# Reshaping a minibinder for a Bacteroidota thioredoxin domain-containing protein

The target is a thioredoxin domain-containing protein from Bacteroidota.

Target sequence: MKKLFTIALLAVTLSGVAQKGKTFPDTQGATLDDKDKSIPFKNGKMSIMAVAFHRGAEEELKKWLNPLYNTFMVKSKAKNVDMSTSYDVNFVFVPMIAGIKMIAEEFKASTDKAFWPVVLDTKKSDMKAAAASLGITDRKIPYIFVLDKDGKVIDVQMGEYSESKIDAMEEAME

Starting binder sequence: NKELVEELREEIRELKAAIAAAASGGALAEFKEQFAFDDNFDEDDIELIQHIIKKLREYLRRVQQ

In silico complex, binder last:
């Protein structure tokens, strides 16, 4: 009985990394500045993708936006002295807008215009299917992916924003 | 929660009808654009539906001023 319990714990731990090594499914959307985009990007660069697969993840996902953008998209000479923090990556933020213009306008009103080109509005059904493809069982938390140039998941952070989770993403990219 | 989804769908339909009856000209056109979605919701969508209803109630209050 104790050995079977131990094996069951290990199986649960292994399913927590089920996304790593999978390819993020091709997904169509429109940016908040009305440009059609397909993700994952196929432009020879790695990608940072912050995703809500369900409306319930939206509030926590929003807390990731500024920290992620500042880490991966903003260049700072002071931050680069002892570490390389000047990244050449794609960044996309995928909240649960679900193609509803009122929700898109609400998001635009609550965010800096500089973010509109990196916020992607997608179909609700596509995001549900993407979660299933990735083996995601808890869709009510945000997922933050590091993708290689082919759209393969090389790291994933989940749930509440924290600086240590961003540090883990940076380490996975080295 | 199928019963809840059906109750929420009916509330959306009632709010849309009330807004359409109260709004005129440009406000009606804006409303139809902003809230142009189908009501193909299931139990997975309860949080989304509740958010939409909140915004519809706010919109109705605005057009009834």
């Amino acid at each position: 009985m104790k050995k079977l319990f131990t094996i069951a714990l290990l199986a649960v731990t292994l399913s927590g990394v089920a996304q790593k090594g999978k390819t993020f499914p091709d997904t169509q959307g429109a940016t908040l500045d009305d440009k059609d985009k397909s993700i994952p990007f196929k432009n020879g660069k790695m990608s940072i993708m912050a995703v809500a697969f369900h409306r319930g993840a939206e509030e926590e996902l929003k807390k990731w936006l500024n920290p992620l953008y500042n880490t991966f998209m903003v260049k700072s000479k002071a931050k680069n002295v002892d570490m390389s923090t000047s990244y050449d990556v794609n960044f996309v933020f995928v909240p649960m807008i679900a193609g509803i213009k009122m929700i898109a306008e609400e998001f635009k009103a609550s965010t800096d215009k500089a973010f509109w080109p990196v916020v992607l509005d997608t179909k609700k059904s596509d995001m549900k299917a993407a979660a299933a493809s990735l083996g995601i069982t808890d869709r009510k938390i945000p997922y933050i992916f590091v993708l290689d140039k082919d759209g393969k998941v090389i790291d994933v952070q989940m749930g509440e924003y924290s600086e240590s989770k961003i540090d883990a993403m940076e380490e996975a990219m080295e | 929660n199928k019963e809840l989804v059906e109750e929420l769908r009916e509330e959306i339909r009632e709010l849309k009808a009330a807004i359409a009856a109260a709004a005129s000209g440009g406000a009606l056109a804006e409303f139809k654009e902003q809230f142009a979605f189908d009501d193909n919701f299931d139990e997975d969508d309860i949080e989304l539906i509740q958010h939409i209803i909140k915004k519809l109630r706010e919109y109705l209050r605005r057009v009834q001023q």

All structures here are computer models, and every effect on binding is predicted from them rather than measured.

## 1. Glu33 to Tyr, His51 to Trp

In silico, replacing the binder's Glu33 with Tyr and His51 with Trp should sharply lower affinity, so the starting design remains the baseline. Tyr33, in helix 2, still touches target Lys101 but cannot keep glutamate's salt bridge. In helix 3, His51 hydrogen-bonds to target Arg55 and Glu106, whereas Trp51 only rests against target Met102, Ile103 and Glu106. The larger rings apparently do not compensate for the lost polar bonds.

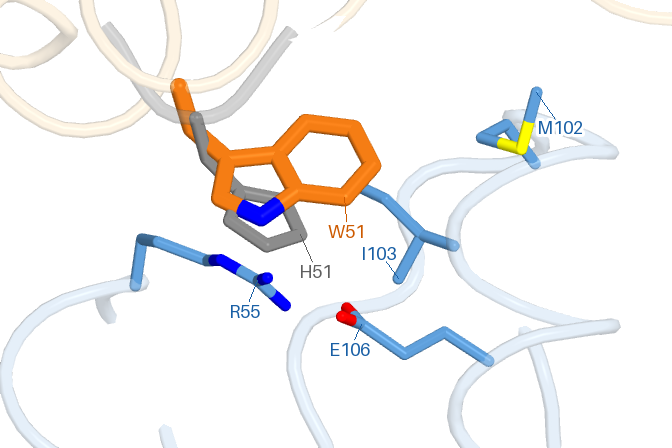
His51 to Trp near target Arg55, Met102, Ile103 and Glu106, with the old side chain gray, the new one orange and target residues blue. Only one of the repeated predictions is pictured each time, with dashes for its possible hydrogen bonds; only those that persist from model to model count as bonds in the text.

## 2. Phe35 to Ser, Phe37 to Glu

Changing Phe35 to Ser and Phe37 to Glu weakens predicted binding, and neither is kept. Phe35 in helix 2 covers target Met102, and Phe37 in the following loop covers target Ile100. Ser35 has no lasting contact, Glu37 only grazes the target, and the backbone hydrogen bond from binder Gln34 to target Met102 disappears. Polar side chains probably make poor partners for this hydrophobic patch.

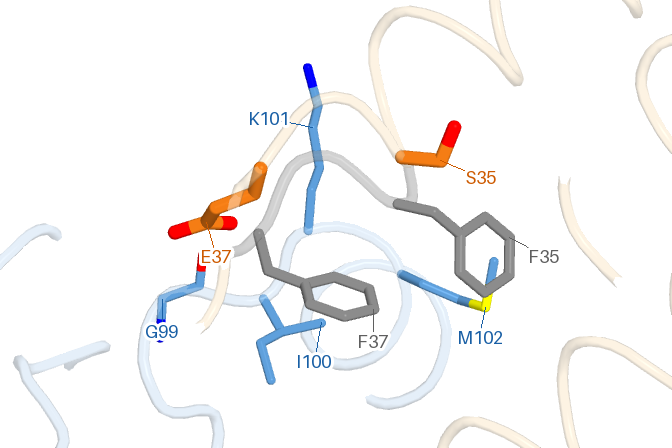
Phe35 to Ser and Phe37 to Glu beside target Gly99, Ile100, Lys101 and Met102.

## 3. Phe37 to Val, Leu48 to Met

Put simply, Phe37 to Val with Leu48 to Met should make this binder stick less tightly, so the baseline stands. Val37 still meets target Ile100. Leu48, in helix 3, sits among target Arg55, Ile100 and Lys124, and Met48 trades the lysine for target Met96 and Ala98. Binder His51 and Ile52 lose touch with target Ile103 and Ile100, respectively. Both replacements are hydrophobic, which suggests that shape matters too.

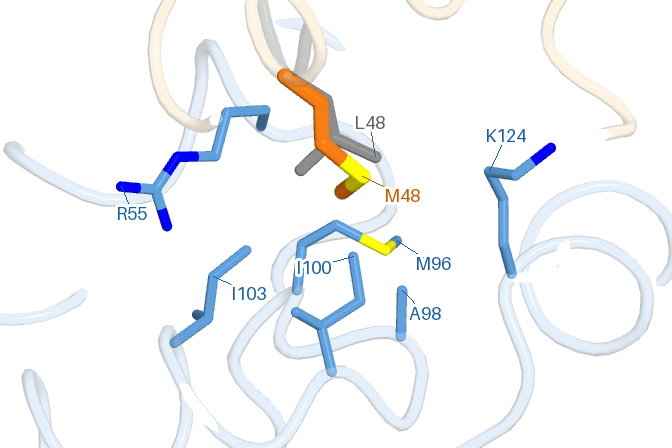
Leu48 to Met among target Arg55, Met96, Ala98, Ile100, Ile103 and Lys124.

## 4. Leu48 to Tyr, His51 to Asn

The variant carrying Leu48 to Tyr and His51 to Asn is predicted to be strongly affinity-lowering and is dropped. It has no reliable modelled placement, so its contacts are unknown. Tyrosine may crowd the leucine's space, and the shorter asparagine may fail to span target Arg55 and Glu106.

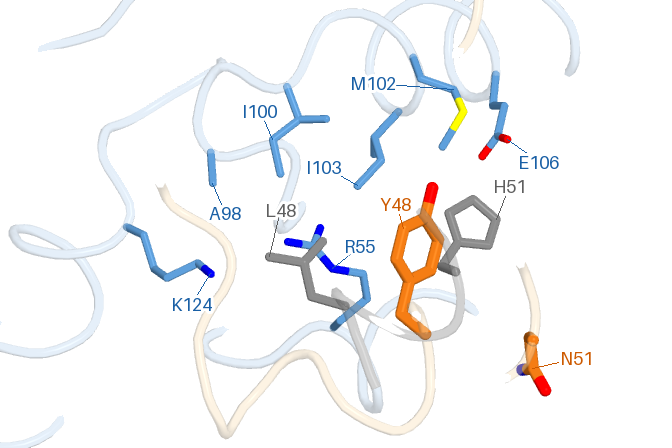
Leu48 to Tyr and His51 to Asn near target Arg55, Ile100, Ile103 and Glu106.

## 5. Phe35 to Met, Leu48 to Glu

With Phe35 to Met and Leu48 to Glu, predicted binding suffers badly, and the baseline is unchanged. The binding arrangement is again uncertain. Methionine removes the ring that lies against target Met102, while glutamate brings charge to a position that touches target Ile100. Target Arg55 and Lys124 might seem inviting for an acid, but leucine presumably uses the hydrocarbon parts of their side chains.

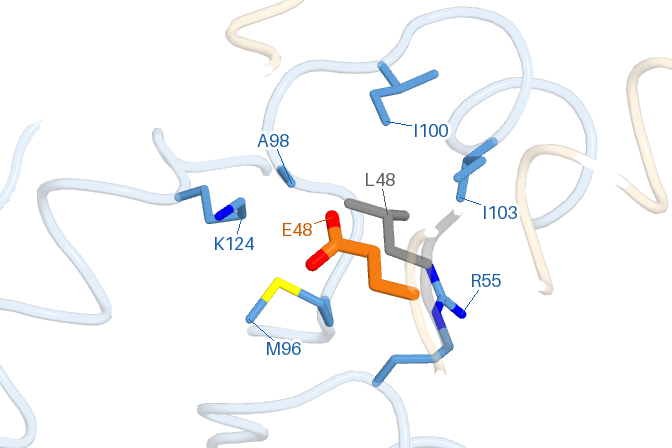
Leu48 to Glu with target Arg55, Met96, Ala98, Ile100, Ile103 and Lys124.

## 6. Glu47 to Lys, Lys55 to Ala

In silico, Glu47 to Lys and Lys55 to Ala should lower affinity, so both are discarded. These helix 3 residues keep their contacts with target Arg55 and Met102, respectively. However, binder Glu47's salt bridge to target Lys140 is gone, as is binder Lys55's to target Glu106. Losing that charge pairing is the likely cost.

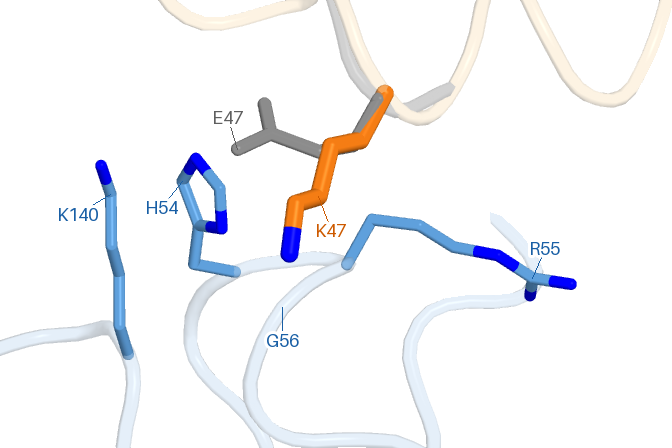
Glu47 to Lys near target His54, Arg55, Gly56 and Lys140.

## 7. Phe35 to Met, Glu47 to Arg

Replacing Phe35 with Met and Glu47 with Arg greatly weakens computed binding, and the variant is set aside. The model cannot settle on how it docks. Arginine puts positive charge where glutamate faces target Arg55 and Lys140, so repulsion is plausible, though losing the ring against target Met102 could also contribute.

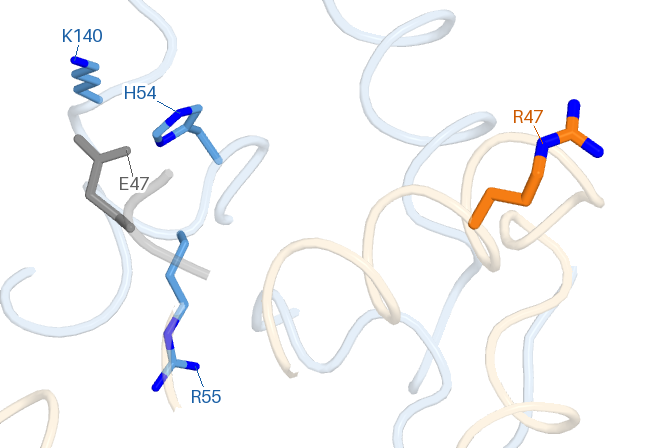
Glu47 to Arg, with the variant laid onto the earlier design's pose, near target His54, Arg55 and Lys140.

## 8. Asn40 to Asp, Leu48 to Asp

Asn40 to Asp together with Leu48 to Asp should make the binder stick far less tightly, leaving the baseline in place. No dependable complex emerges. Asn40, in the loop, only brushes target Lys124, while Leu48 is much more engaged. A short, charged side chain beside target Ile100 is therefore the likelier problem, although this pair cannot prove it.

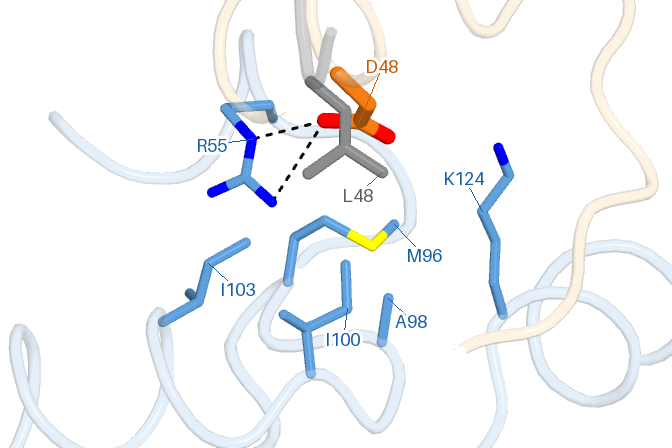
Leu48 to Asp amid target Arg55, Met96, Ala98, Ile100, Ile103 and Lys124.

## 9. Phe37 to Tyr, Leu48 to Thr

The combination of Phe37 to Tyr and Leu48 to Thr is predicted to be affinity-lowering and is not adopted. Tyr37 preserves the contact with target Ile100, but Thr48 hardly reaches target Arg55, Ile100 or Ile103. Binder Ile52 also loses target Ile100, even as binder Phe41 gains it. Threonine seems too small to fill the leucine's place.

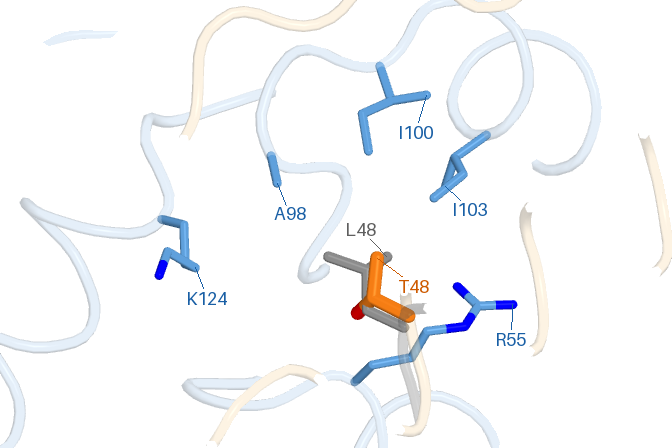
Leu48 to Thr facing target Arg55, Ala98, Ile100, Ile103 and Lys124.

## 10. Phe35 to Arg, Glu47 to Tyr

When Phe35 becomes Arg and Glu47 becomes Tyr, modelled binding suffers severely, so the baseline holds. The variant's position on the target is unresolved. Chemically, it swaps a hydrophobic partner of target Met102 for a charged one and removes the acid paired with target Lys140. Either could be costly.

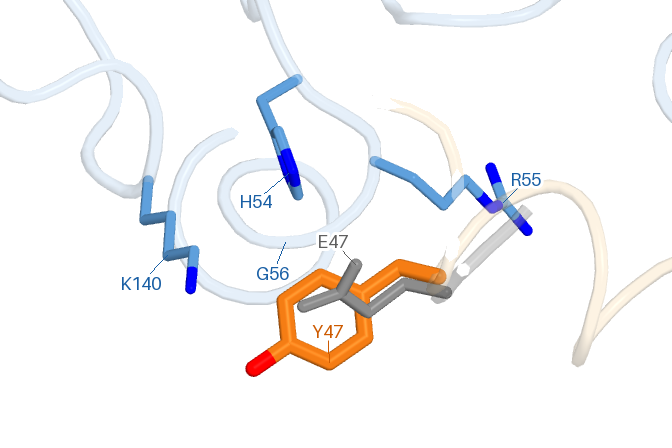
Glu47 to Tyr alongside target His54, Arg55, Gly56 and Lys140.

## 11. Asp45 to Asn, Leu48 to Phe

In silico, Asp45 to Asn with Leu48 to Phe should lower affinity substantially, and neither is retained. Asp45, in the loop, forms a salt bridge with target Lys124, but neutral Asn45 lies against target Arg55 instead. Phe48 meets target Arg55 and Ile103 and leaves Ile100. Binder Asp44 loses its bonds to target His54 and Arg139, while binder Asp42 and Glu43 find new salt bridges. The binder appears to shift into a poorer fit.

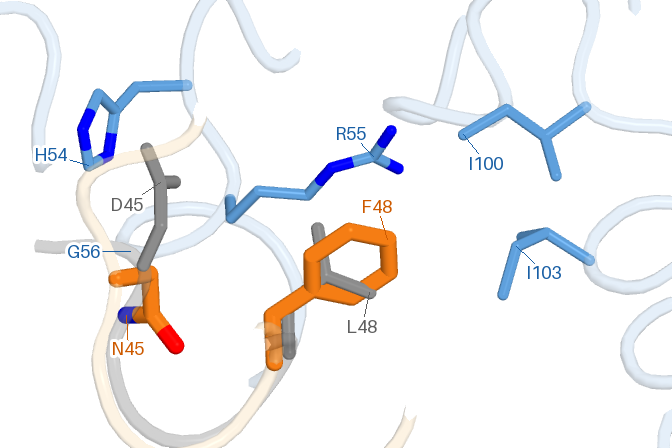
Leu48 to Phe and Asp45 to Asn, with the old binder laid onto the new pose, near target His54, Arg55, Gly56, Ile100 and Ile103.

## 12. Asp45 to Glu, Leu48 to Gln

Exchanging Asp45 for Glu and Leu48 for Gln markedly weakens predicted binding, so the starting design stays. Glu45 looks well placed, pairing with target Lys124 and Lys128. Yet Gln48 and binder Ile52 both lose target Ile100, and binder Glu47 loses its bridge to target Lys140. The added salt bridge seemingly cannot offset these losses.

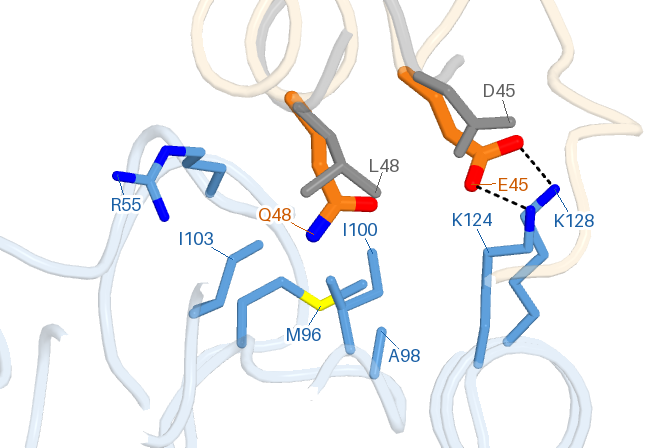
Leu48 to Gln and Asp45 to Glu near target Arg55, Ile100, Ile103, Lys124 and Lys128.

## 13. Gln34 to Met, Tyr59 to Phe

Put simply, Gln34 to Met and Tyr59 to Phe should make this binder stick more tightly, and the variant becomes the baseline. Met34, in helix 2, keeps the backbone hydrogen bond to target Met102 and adds packing against target Lys101, Met102 and Glu105. Position 59, in helix 3, makes no persistent target contact with either ring. The added packing may help, but an indirect effect of Phe59 is also possible.

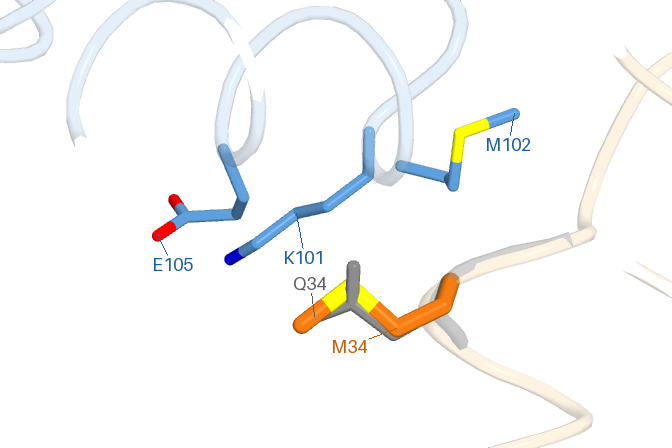
Gln34 to Met beside target Lys101, Met102 and Glu105.

## 14. Asp44 to Phe, Ile52 to Leu

The variant with Asp44 to Phe and Ile52 to Leu is predicted to be affinity-enhancing, and both join the baseline. Phe44, in the loop, gives up the salt bridge to target Arg139 but preserves the backbone hydrogen bond to target His54. Leu52, in helix 3, touches target Ile100 as isoleucine does. Binder Asp45 gains a bridge to target Lys128, and binder His51 settles against target Glu106, so the benefit may come through neighboring residues.

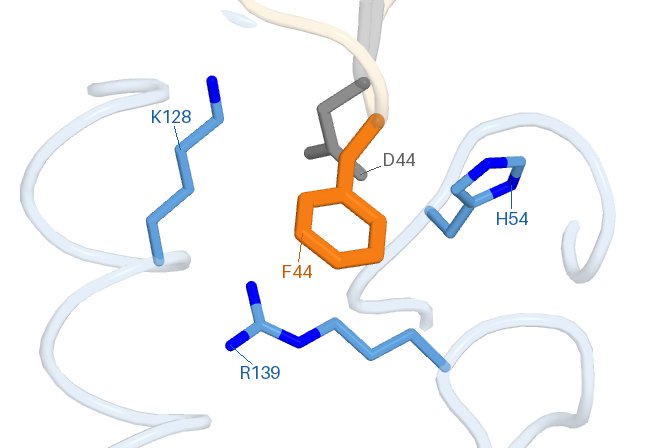
Asp44 to Phe near target His54, Lys128 and Arg139.

## 15. Asp45 to Tyr, Leu48 to Arg

With Asp45 to Tyr and Leu48 to Arg, computed binding suffers heavily, so variant 14 remains the baseline. Tyr45 reaches target Met96 and Ala98 and hydrogen-bonds to the backbone of target Lys124, but forfeits the bridges to target Lys124 and Lys128. Arg48 pairs with target Glu58 and bonds to the backbone of target Met96, yet sits close to the like charge of target Arg55. Poorer charge matching probably outweighs the new contacts.

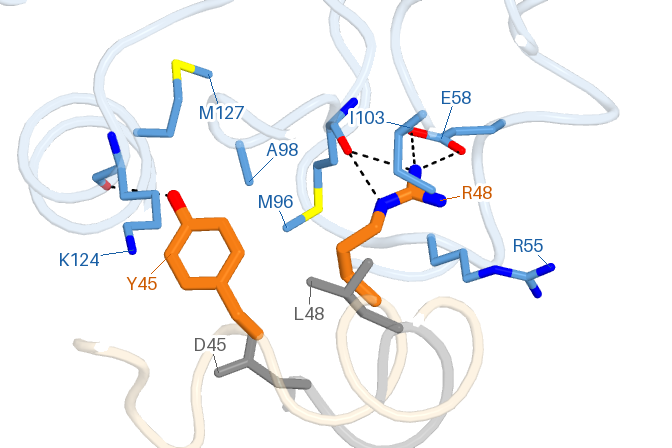
Leu48 to Arg and Asp45 to Tyr among target Arg55, Glu58, Met96, Ala98 and Lys124.

## 16. Ile19 to Met, Phe44 to Asp

In silico, Ile19 to Met with Phe44 to Asp should lower affinity, and the baseline is kept. Position 19, in helix 1, has no regular target contact before or after. Asp44 forms salt bridges with target Lys128 and Arg139, but binder Asp45 loses Lys128, and binder Asn40 and Glu47 lose hydrogen bonds involving backbone atoms. Together with variant 14, this points toward phenylalanine at 44, although neither variant isolates it.

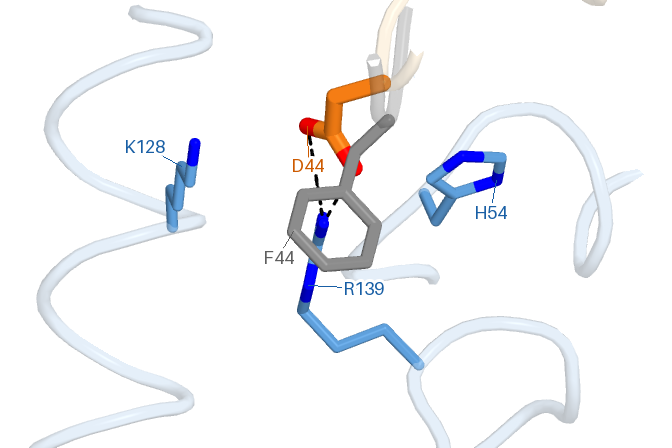
Phe44 to Asp with target His54, Lys128 and Arg139.

## 17. Met34 to Gln, Ile49 to Met

Changing Met34 to Gln and Ile49 to Met strengthens predicted binding, making this the new baseline. Gln34 retains its backbone hydrogen bond and packing with target Met102 but releases target Lys101 and Glu105, so methionine's extra reach seems dispensable. Position 49, in helix 3, has no sustained target contact with either side chain. Binder Phe44 trades its hydrogen bond to target His54 for packing, and binder Glu47 leans against target Arg55 and Gly56. These contacts do not clearly explain the gain.

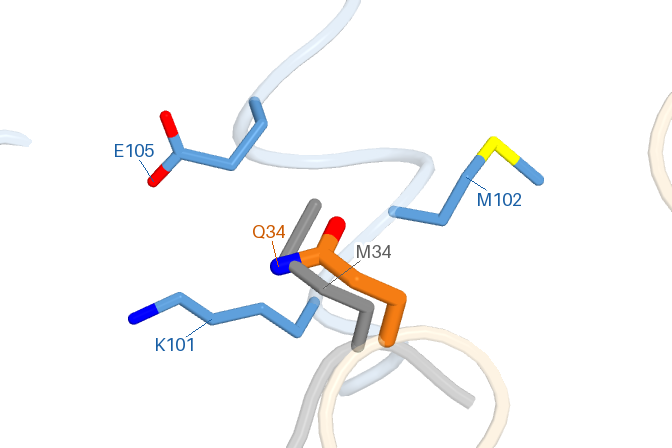
Met34 to Gln next to target Lys101, Met102 and Glu105.

## The resulting design

Variant 17 is the best overall, with a confidently modelled interface and far better predicted binding than the start. It carries Asp44 to Phe, Ile49 to Met, Ile52 to Leu and Tyr59 to Phe.

Final binder sequence: NKELVEELREEIRELKAAIAAAASGGALAEFKEQFAFDDNFDEFDIELMQHLIKKLREFLRRVQQ

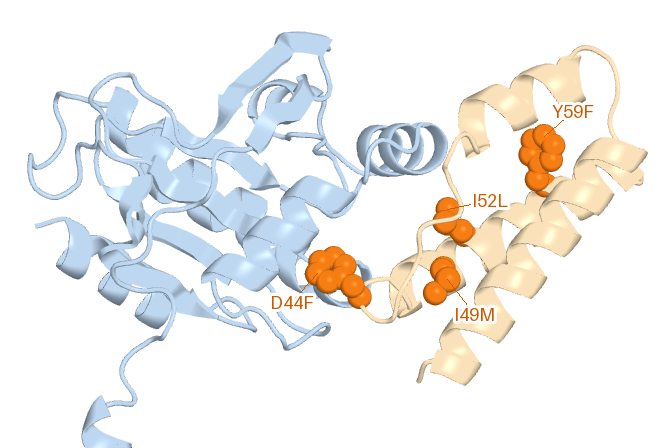
The whole final complex, with the target pale blue, the binder pale orange and side chains that differ from the start as orange spheres.

## What this target wants

Because replacements come in pairs, preferences at single positions are inferences. The predictions favor hydrophobic cover for target Ile100 and Met102, supplied by binder Phe35, Phe37 and Leu52, with a backbone hydrogen bond from Gln34. They also favor keeping binder Leu48: although it is not a prominent contact in the final model, every variant replacing it fares worse.

Around that patch, the predictions favor matched charges. Binder Glu33 pairs with target Lys101, Asp42 and Asp45 with the target's Lys124 and Lys128 region, and Glu47 now with target Arg139. Binder Lys55 pairs with target Glu106, while His51 hydrogen-bonds to target Arg55 and Glu106. At position 44, a ring that finally rests against target Phe53, His54, Lys128 and Ala131 appears preferable to another acid. Binder Met49 and Phe59 accompany predicted gains without steady target contact.

The predictions argue against polar replacements at binder positions 35 and 37, removing the acids at 45 and 47, replacing His51, and putting charge or bulky rings at 48.